Target, a U-box domain-containing protein from Pentapetalae (possibly one domain of it): MDDIEVPTYFICPISLQIMKDPVTAATGITYDRESIEHWLLTCKNTTCPVTQQPLPPDSDLTPNHTLRRLIQAWCIDNASLGVDRIPIDPETFPRQIPFL
Starting binder, a nanobody of 123 residues: QVQLVETGGGLVQAGGSLRLSCAASGSSIRGYTMGWFRQAPGKEREFVATIVPYTDDAYYADSVKGRFTISRDNGKNMVYLQMHSLKPEDTAIYYCAALRYSPYGDGDDKLYWGQGTQVTVSS

This is the structural model for those sequences.
Amino acid sequence: MDDIEVPTYFICPISLQIMKDPVTAATGITYDRESIEHWLLTCKNTTCPVTQQPLPPDSDLTPNHTLRRLIQAWCIDNASLGVDRIPIDPETFPRQIPFL
Amino acid sequence: QVQLVETGGGLVQAGGSLRLSCAASGSSIRGYTMGWFRQAPGKEREFVATIVPYTDDAYYADSVKGRFTISRDNGKNMVYLQMHSLKPEDTAIYYCAALRYSPYGDGDDKLYWGQGTQVTVSS
């Protein structure tokens, strides 16, 4: 079986899914925004799941635009190989169809 | 490094309950984010639930929140998914997943998956 492995750097440590909106917490760990916001605000947790260090619920979550573009490009490249994935943001790749 | 085997699937009527188990071997799951995913025929694999290491706090897909509970027993190296109020839409193969992430470079470089267990919910 040709097994296409998702790079672990693209995977949210909370949800184990490919990140749609990677954001970096004050602890330096990158999560999917939906997952870490749910963790902090809905579940009322006060620590970074990976490092166990304090992570206040009002702390800044910094978008990782480069990682987002890398994930989106990886998903486009692997969609033709049958890899199921995160919805592709057309605004990031408005001309993806012509260049293949 | 870690091997995962799911059990507990079966046929159940709508509104019923089922408990899935995931036995891990090869490594302790104590430092792992553990999860459950599912795949219905002809559909994409979808997220169901995860439980983070150490605090055992859980994250759920909206479609199962309030009905499913993920839990773990690190001493038995087991992860569980307790399912209540089952619907025909829950019919799928359920997969256990594991990843140990470390910012210090000693974490896993891939997700680990079990072979899956079939859950069929009849109306």

U-box domains are best known from E3 ubiquitin ligases, where they recruit the ubiquitin-conjugating enzyme. Structures and outcomes here are computed, not measured: each reported effect rests on how a structure prediction model scores the interface. Binder residues are numbered sequentially along the chain, not by an antibody scheme.

The modelled site on the target combines a loop from Ile11 to Gln17, the strand residue Ile29, a helix carrying Ser35, His38 and Trp39, and a second loop around Pro49 to Gln52. The binder's CDR2 covers the helix and part of the first loop: Thr50 hydrogen-bonds to the backbone of Ile14, Tyr59 lies over Ile14, Ser15, Ser35 and His38, and Val52 and Asp57 rest against Trp39. From CDR1, Thr33 hydrogen-bonds to the backbone of Pro13. CDR3 supplies Leu99 and Leu111 near Leu16, and Tyr101 against Pro13, Ile29 and Val50. Framework residues Phe37 and Phe47 border Gln17.

**Design 1: positions 58 and 109**

This design puts proline in place of Ala58 in CDR2 and proline in place of Asp109 in CDR3. The interaction is predicted to gain strength over the starting design, by a clear margin, and this becomes the working design. The local contacts say little about why. Residue 58 sits at the edge of the site, near target Cys43 before and after, and loses its slight approach to Trp39. Residue 109 stays at the fringe of Thr8. Proline restricts the backbone, so a steadier loop is a possible reason, but the swaps arrive together and neither can be credited.

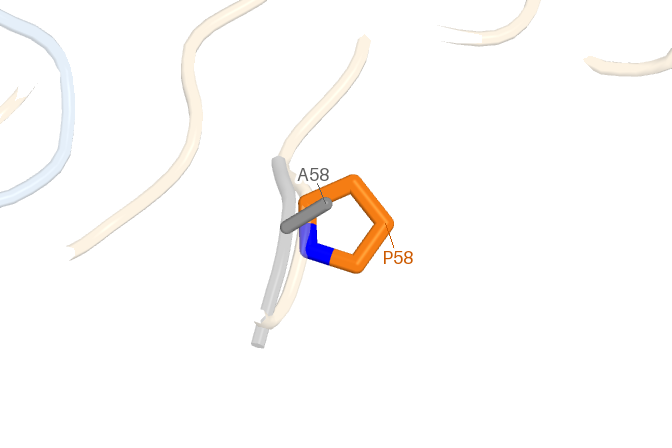
Proline in place of Ala58, with the old side chain gray and the new one orange; target residues would be blue, but none is close enough to be drawn. Throughout, dashed lines are the polar contacts of just the one model drawn; only those that persist from model to model count as bonds in the text.

**Design 2: positions 58 and 59**

Here glutamate replaces Pro58 and leucine replaces Tyr59, neighbors in CDR2. The variant keeps its predicted affinity, level with the working design, which stays as it is. Glu58 has no lasting contact with the target, where Pro58 had only a marginal one. Leu59 still covers Ser15 and His38 but gives up Ile14 and Ser35. Leucine is nonpolar and fairly large, which probably lets it keep enough of the tyrosine's cover.

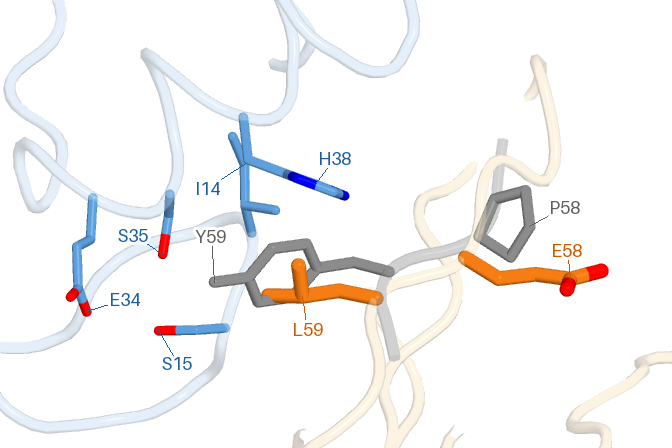
Leucine in place of Tyr59 and glutamate in place of Pro58, near target residues Ile14, Ser15, Glu34, Ser35 and His38.

**Design 3: positions 58, 101 and 108**

Serine replaces Pro58, arginine replaces Tyr101 and asparagine replaces Asp108. Predicted affinity for the target decreases sharply relative to the working design, which is kept. Arg101 hydrogen-bonds to the backbone of Thr8 and Ile11 and reaches Tyr9, yet it leaves Ile29, and nearby Pro103 leaves Ile29 too. The backbone of Pro109 gains a hydrogen bond to Thr8. The new polar contacts evidently don't compensate; losing an aromatic ring beside nonpolar Ile29 and Val50 is a likely part of the cost. Changes at 58 and 108 affect only marginal contacts.

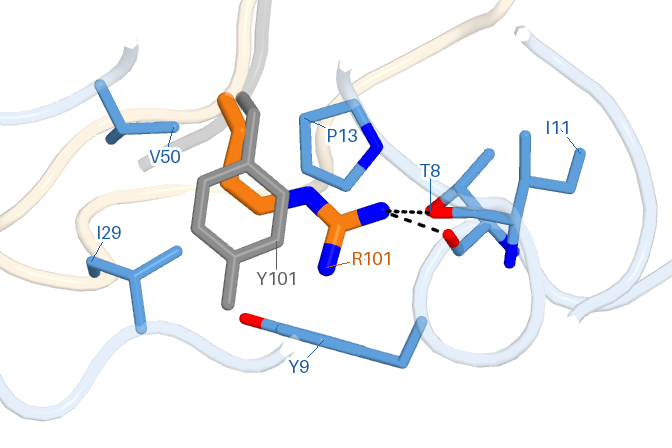
Arginine in place of Tyr101, near target residues Thr8, Tyr9, Ile11, Pro13, Ile29 and Val50.

**Design 4: positions 59 and 99**

This design has phenylalanine in place of Tyr59 and isoleucine in place of Leu99. With these swaps, the binder is predicted to hold the target much less firmly, and the working design stands. Phe59 keeps Ile14 and His38 and adds Trp39, but loses Ser15 and Ser35. Ile99 keeps Leu16 and loses Thr8 and Ile11. The whole binder also shifts: Asp57 gains a hydrogen bond to Asn45, while Tyr101 and Pro103 leave Ile29. The missing hydroxyl at 59 is not a sufficient explanation, since leucine lacks it as well and held steady in Design 2.

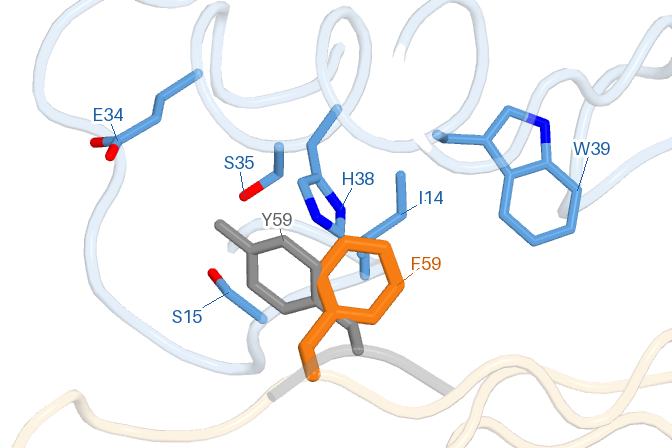
Phenylalanine in place of Tyr59, near target residues Ile14, Ser15, Glu34, Ser35, His38 and Trp39.

**Design 5: positions 53 and 59**

Tyrosine replaces Pro53 and isoleucine replaces Tyr59, both in CDR2. Predicted binding to the target declines plainly, and the working design is unchanged. Tyr53 stays at the margin of Gln52, no longer near Pro49. Ile59 keeps Ile14 and His38 but drops Ser15 and Ser35. Around them, Tyr54 reaches Trp39 and hydrogen-bonds to Thr47, while Asp57 leaves Trp39. A smaller side chain at 59 covers less of the helix, which may contribute, though the contacts don't separate this swap from the one at 53.

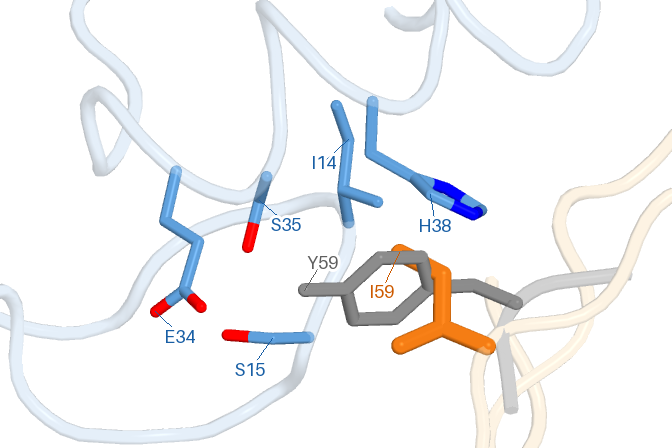
Isoleucine in place of Tyr59, near target residues Ile14, Ser15, Glu34, Ser35 and His38.

**Design 6: positions 28, 99 and 109**

Threonine replaces Ser28, arginine replaces Leu99 and aspartate returns in place of Pro109. The interaction is predicted to lose much of its strength against the working design, which remains. The model settles on no reliable placement, so only the old contacts can be read. Ser28 has none that last, and Pro109 only skirts Thr8. Leu99, however, rests on Thr8, Ile11 and Leu16, and a positive charge among those largely nonpolar neighbors is probably unfavorable.

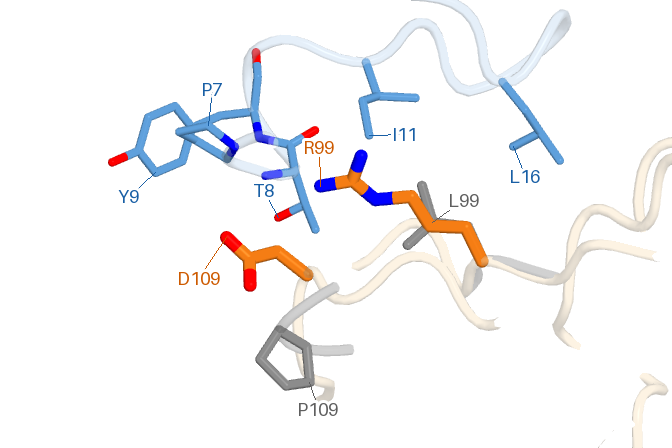
Arginine in place of Leu99 and aspartate in place of Pro109, laid onto the earlier pose near target residues Pro7, Thr8, Tyr9, Ile11 and Leu16.

**Design 7: positions 33 and 99**

Glutamate replaces Thr33 in CDR1, and tyrosine replaces Leu99 in CDR3. The variant loses a large part of its predicted affinity, and the working design is retained. Again no trustworthy pose emerges. At stake are the hydrogen bond from Thr33 to the backbone of Pro13, its contact with Leu16, and the cover that Leu99 gives Thr8, Ile11 and Leu16. Glutamate is larger than threonine and charged, which likely suits this nonpolar corner poorly; the share owed to Tyr99 can't be told.

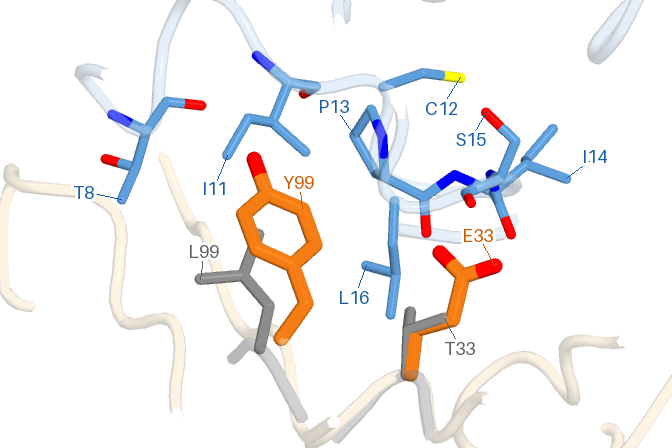
Tyrosine in place of Leu99 and glutamate in place of Thr33, laid onto the earlier pose near target residues Thr8, Ile11, Cys12, Pro13, Ile14, Ser15 and Leu16.

**Design 8: positions 101, 109 and 111**

This design carries arginine in place of Tyr101, isoleucine in place of Pro109 and lysine in place of Leu111. Predicted affinity decreases by a large margin with the working design as reference, so that design carries on. The model gives no dependable new contacts. Tyr101 had covered Pro13, Ile29 and Val50, and Leu111 had covered Ile11 and Leu16. Two positive charges now replace nonpolar or aromatic cover, a likely source of trouble, although Ile109 came with them.

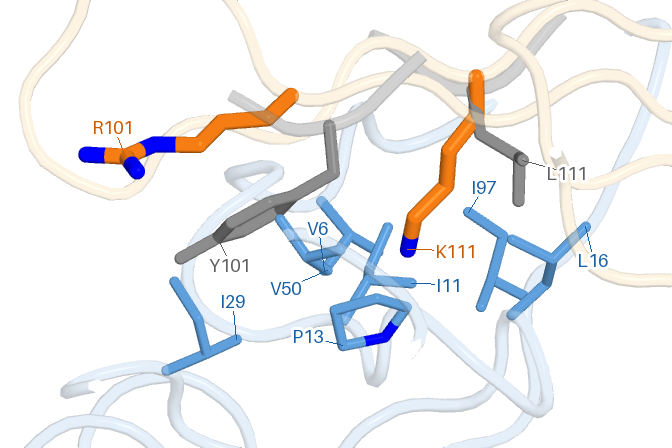
Arginine in place of Tyr101 and lysine in place of Leu111, laid onto the earlier pose near target residues Val6, Ile11, Pro13, Leu16, Ile29, Val50 and Ile97.

**Design 9: positions 50, 54 and 57**

Tyrosine replaces Thr50, histidine replaces Tyr54 and asparagine replaces Asp57, all in CDR2. With this set, the binder is expected to hold the target far less firmly, and the working design stays. No pose is reliable enough to show what the new residues do. Thr50 had hydrogen-bonded to the backbone of Ile14 while touching Ser15 and Leu16; Tyr54 had covered Gln52, and Asp57 had covered Trp39. Tyrosine is much bulkier than threonine, so crowding at 50 is a reasonable suspicion, not an isolated cause.

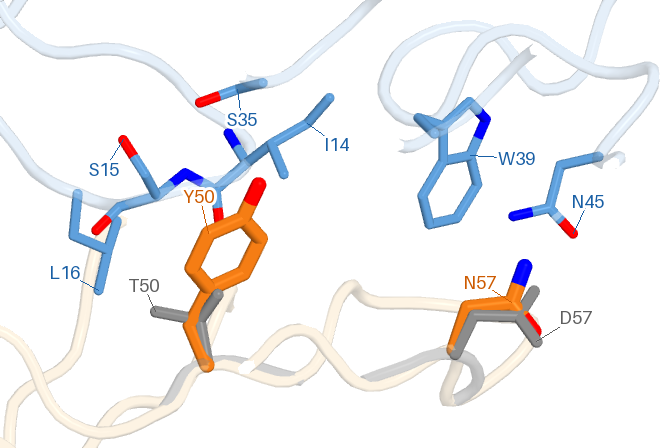
Tyrosine in place of Thr50 and asparagine in place of Asp57, laid onto the earlier pose near target residues Ile14, Ser15, Leu16, Ser35, Trp39 and Asn45.

**Design 10: positions 54, 111 and 112**

Serine replaces Tyr54, serine replaces Leu111 and isoleucine replaces Tyr112. Predicted binding declines severely, leaving the working design in place. The new pose is too uncertain to interpret. In the working design, Tyr54 lies against Gln52 and Leu111 against Ile11 and Leu16, while Tyr112 has no lasting target contact. Serine is small and polar, so it probably fills little of the space that either larger residue occupied.

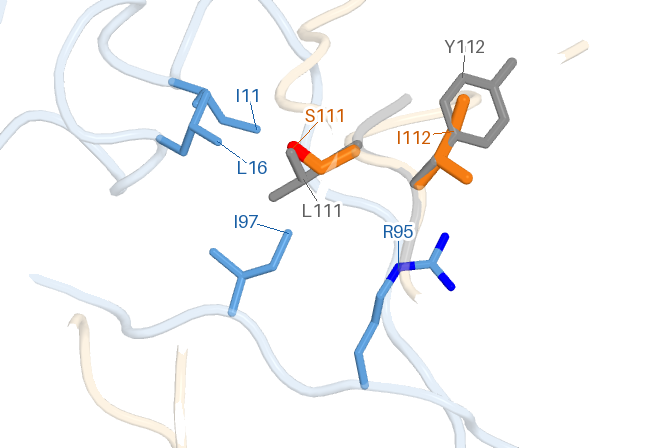
Serine in place of Leu111 and isoleucine in place of Tyr112, laid onto the earlier pose near target residues Ile11, Leu16, Arg95 and Ile97.

**Design 11: positions 97, 108 and 111**

Methionine replaces Ala97, proline replaces Asp108 and phenylalanine replaces Leu111, all in CDR3. The interaction is predicted to lose strength heavily against the working design, which is kept. No placement can be trusted. Ala97 and Asp108 had only marginal contacts, with Leu16 and Thr8 respectively, whereas Leu111 covered Ile11 and Leu16. Phe111 is still nonpolar, so polarity is not the issue there; added bulk at 97 and 111 may be, but the swaps are not separated.

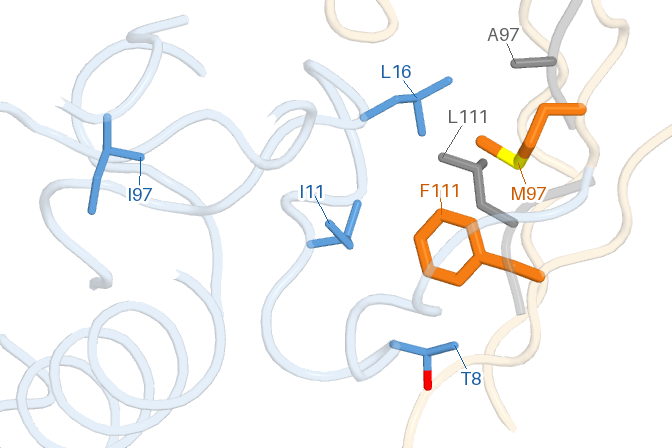
Phenylalanine in place of Leu111 and methionine in place of Ala97, near target residues Thr8, Ile11, Leu16 and Ile97.

**Design 12: positions 50 and 58**

Aspartate replaces Thr50 and leucine replaces Pro58. The variant loses much of its predicted affinity, and the working design continues. The pose is once more unreliable. Thr50 had joined a hydrogen bond to the backbone of Ile14 with contacts to Ser15 and Leu16, while Pro58 only grazed Cys43. A negative charge beside Leu16 is probably unwelcome, but Leu58 changed at the same time.

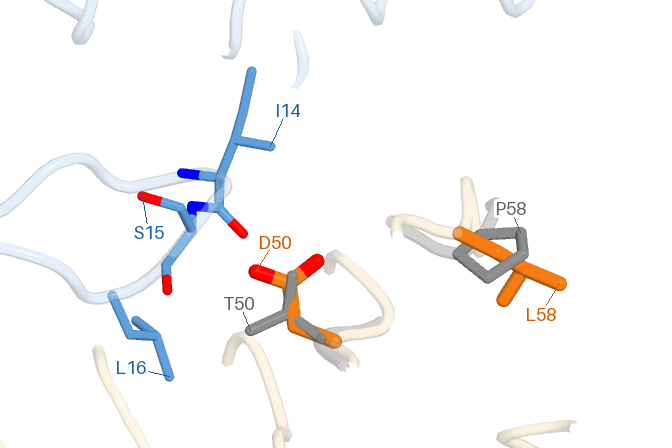
Aspartate in place of Thr50 and leucine in place of Pro58, laid onto the earlier pose near target residues Ile14, Ser15 and Leu16.

**Design 13: positions 52 and 108**

Serine replaces Val52 in CDR2, and glutamate replaces Asp108 in CDR3. Predicted affinity for the target is maintained relative to the working design, which is not replaced. Ser52 still rests on Trp39, as Val52 did, and Glu108 stays at the edge of Thr8, as Asp108 did. The steady result fits the modest chemistry: serine is small like valine, and glutamate keeps the negative charge.

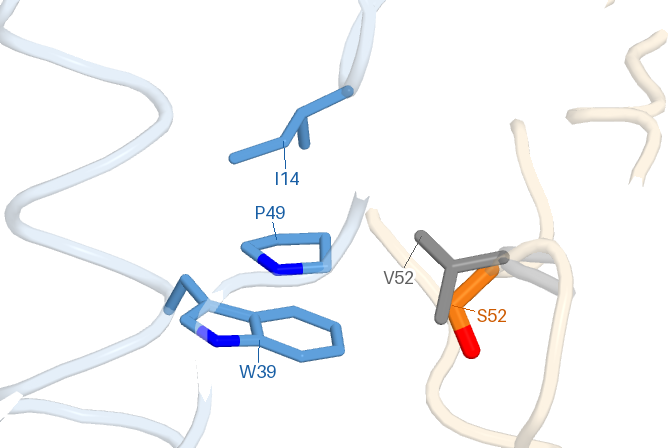
Serine in place of Val52, near target residues Ile14, Trp39 and Pro49.

**Design 14: positions 99 and 101**

Isoleucine replaces Leu99 and lysine replaces Tyr101. With these swaps, the binder is predicted to hold the target less firmly, a plain loss, and the working design stays. Ile99 keeps Thr8, Ile11 and Leu16. Lys101 gains hydrogen bonds to the backbone of Thr8 and Ile11 and keeps Pro13 and Val50, but leaves Ile29. The pose shifts, bringing Pro103 to Thr51. As with arginine in Design 3, gaining hydrogen bonds while losing the aromatic ring appears to be a poor exchange.

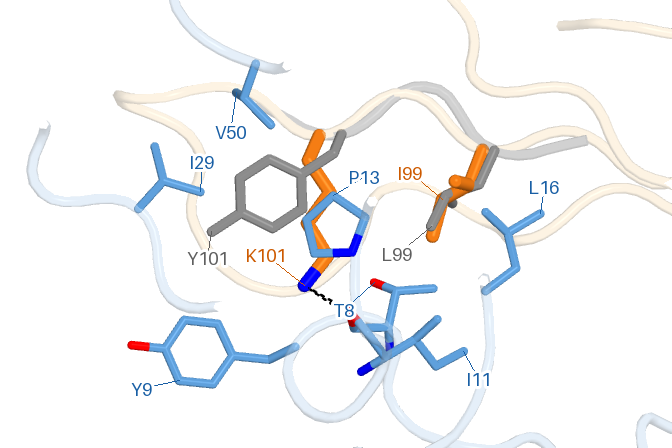
Lysine in place of Tyr101 and isoleucine in place of Leu99, near target residues Thr8, Tyr9, Ile11, Pro13, Leu16, Ile29 and Val50.

**Design 15: positions 99 and 112**

Valine replaces Leu99 and phenylalanine replaces Tyr112. Predicted binding to the target declines by a large margin, and the working design remains. Val99 keeps Leu16 but loses Thr8 and Ile11, as expected of a shorter side chain. Residue 112 has no lasting target contact either way. The binder shifts: Tyr101 hydrogen-bonds to the backbone of Ile11 and Asp108 to Tyr9, while Phe37 leaves Gln17, Tyr101 leaves Ile29 and Leu111 leaves Leu16. The poorer cover at 99 may matter, but Phe112 is not ruled out.

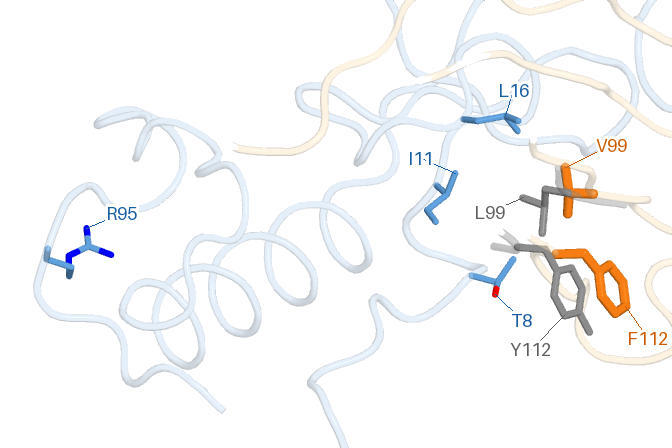
Valine in place of Leu99 and phenylalanine in place of Tyr112, near target residues Thr8, Ile11, Leu16 and Arg95.

**Design 16: positions 103, 111 and 112**

Glycine replaces Pro103, phenylalanine replaces Leu111 and phenylalanine replaces Tyr112. The interaction is predicted to lose strength plainly against the working design, which is retained. Gly103, with no side chain, loses Ile29. Phe111 keeps Ile11 and Leu16, and residue 112 again makes no lasting contact. With the shifted pose come hydrogen bonds from Asp57 to Asn45 and from Asp108 to Tyr9, but Leu99 loses Thr8. The missing cover at 103 is a plausible cost, not a proven one.

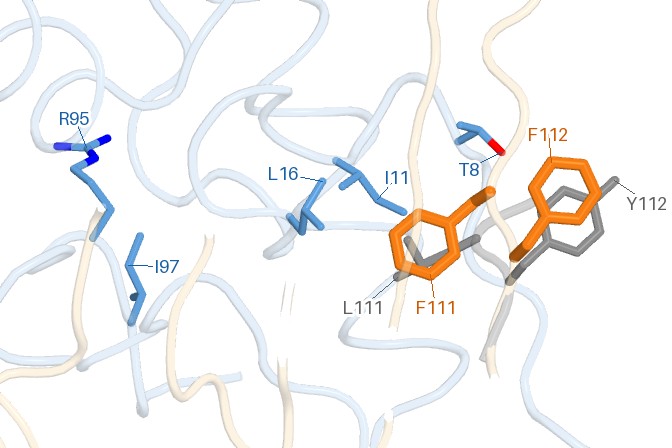
Phenylalanine in place of both Leu111 and Tyr112, near target residues Thr8, Ile11, Leu16, Arg95 and Ile97.

**Design 17: positions 30, 52 and 107**

Serine replaces Arg30 in CDR1, serine replaces Val52 in CDR2 and proline replaces Gly107 in CDR3. The variant gains predicted affinity, a clear improvement, and becomes the new working design. Residue 30 has no lasting contact before or after, and Ser52 stays on Trp39. Pro107 covers Thr8 and Tyr9, where Gly107 touched nothing steadily. In the shifted pose, Thr55 reaches Trp39, Asp57 hydrogen-bonds to Asn45 and Tyr101 to the backbone of Ile11; Tyr101 and Pro103 leave Ile29, and Leu111 leaves Leu16. The added nonpolar cover at 107 is a likely help, though no swap is isolated.

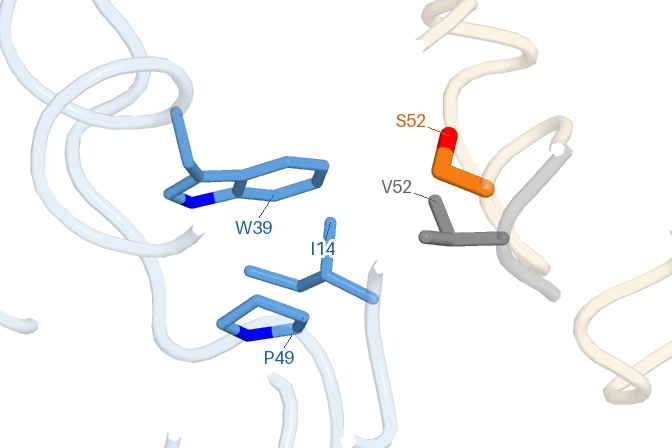
Serine in place of Val52, near target residues Ile14, Trp39 and Pro49.

**Design 18: positions 50, 55 and 58**

Working from the updated design, serine replaces Thr50, valine replaces Thr55 and leucine replaces Pro58. Predicted affinity decreases greatly, so the working design is kept. Ser50 retains the hydrogen bond to the backbone of Ile14 but loses Ser15 and Leu16. Val55 leaves Trp39, and residue 58 moves from the fringe of His38 to that of Trp39. Pro107 loses Thr8 and Tyr9, and Tyr101 loses its hydrogen bond to Ile11, though it regains Ile29. Serine lacks threonine's methyl group, which may explain the thinner contact at 50.

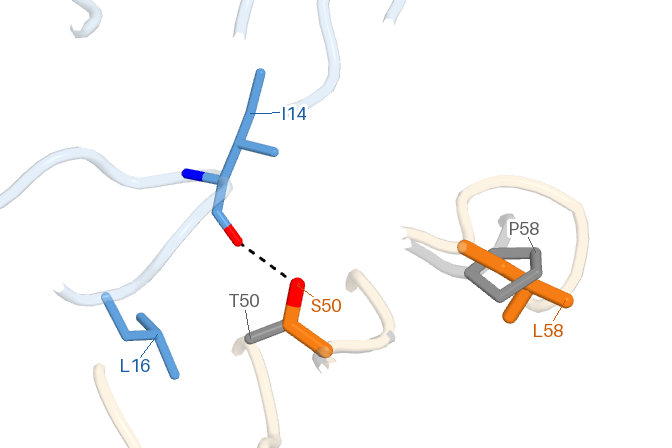
Serine in place of Thr50 and leucine in place of Pro58, with the old binder laid onto the new pose near target residues Ile14 and Leu16.

**Design 19: positions 54, 101 and 107**

Leucine replaces Tyr54, isoleucine replaces Tyr101 and tyrosine replaces Pro107. With these swaps, the binder is predicted to hold the target far less firmly, and the working design stands. Leu54 still covers Gln52. Ile101 keeps Pro13 and Val50 but can't make the side-chain hydrogen bond to the backbone of Ile11, and Tyr107 loses Thr8 and Tyr9. Elsewhere Leu99 leaves Thr8 and Phe37 leaves Gln17, while the backbone of Pro109 gains a hydrogen bond to Thr8. The losses at 101 and 107 fit the decline, but their shares are unknown.

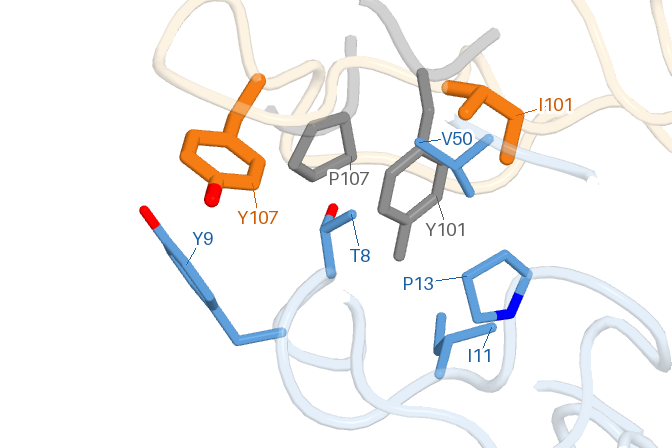
Isoleucine in place of Tyr101 and tyrosine in place of Pro107, near target residues Thr8, Tyr9, Ile11, Pro13 and Val50.

**The best design and what this target wants**

The best design overall is Design 17, which carries Ser30, Ser52, Pro58, Pro107 and Pro109. It is predicted to bind far better than the starting design, with moderate confidence in its modelled interface: QVQLVETGGGLVQAGGSLRLSCAASGSSISGYTMGWFRQAPGKEREFVATISPYTDDPYYADSVKGRFTISRDNGKNMVYLQMHSLKPEDTAIYYCAALRYSPYGDPDPKLYWGQGTQVTVSS

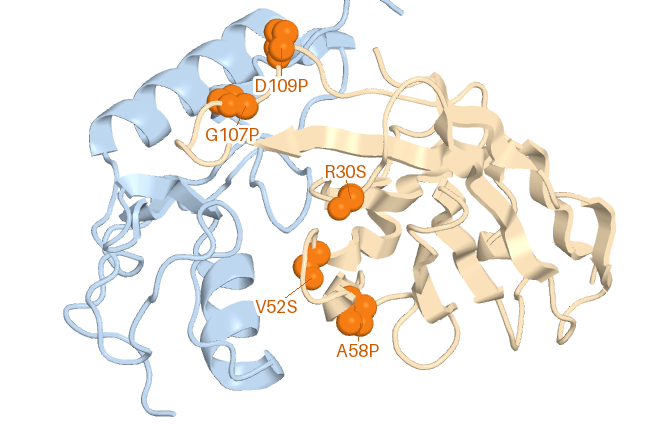
The whole final complex, with the target pale blue, the binder pale orange and the side chains that differ from the start as orange spheres.

The predictions favor a compact center with fitted, mostly nonpolar side chains around it. At 50, they favor threonine, small enough to sit by Leu16 and able to hydrogen-bond to the backbone of Ile14; tyrosine, aspartate and serine all accompany large losses. Thr33 plays a similar part at Pro13, and the one design with glutamate there does badly.

In CDR3, position 99 favors leucine against Thr8, Ile11 and Leu16. Isoleucine, valine, tyrosine and arginine all appear in weaker designs, though never alone. Position 101 favors tyrosine, whose ring covers Pro13 and Val50 and whose hydroxyl can bond to the backbone of Ile11; arginine, lysine and isoleucine each come with a loss. Leu111 suits Ile11, while lysine, serine and phenylalanine there all belong to weaker designs. Proline at 107 adds cover over Thr8 and Tyr9 that tyrosine does not reproduce.

CDR2 has more latitude. Position 52 accepts valine or serine against Trp39. Position 59 wants a sizeable side chain over Ser15 and His38: tyrosine serves, leucine beside Glu58 holds level, and phenylalanine and isoleucine appear only in losing combinations. Asp57 is worth keeping for Trp39 and Asn45, though its only replacement, asparagine, was tested in company.

What to avoid, on these predictions, is charge in the nonpolar patch around Ile11 and Leu16, and trading aromatic cover at 101 for extra hydrogen bonds. One opening remains untested: framework Glu44 sits close to the target's Asp84, a pairing of like charges, so a neutral or positively charged residue there is a sensible next swap. Because nearly every lesson comes from swaps made together, single changes at 99, 101 and 107 would teach the most.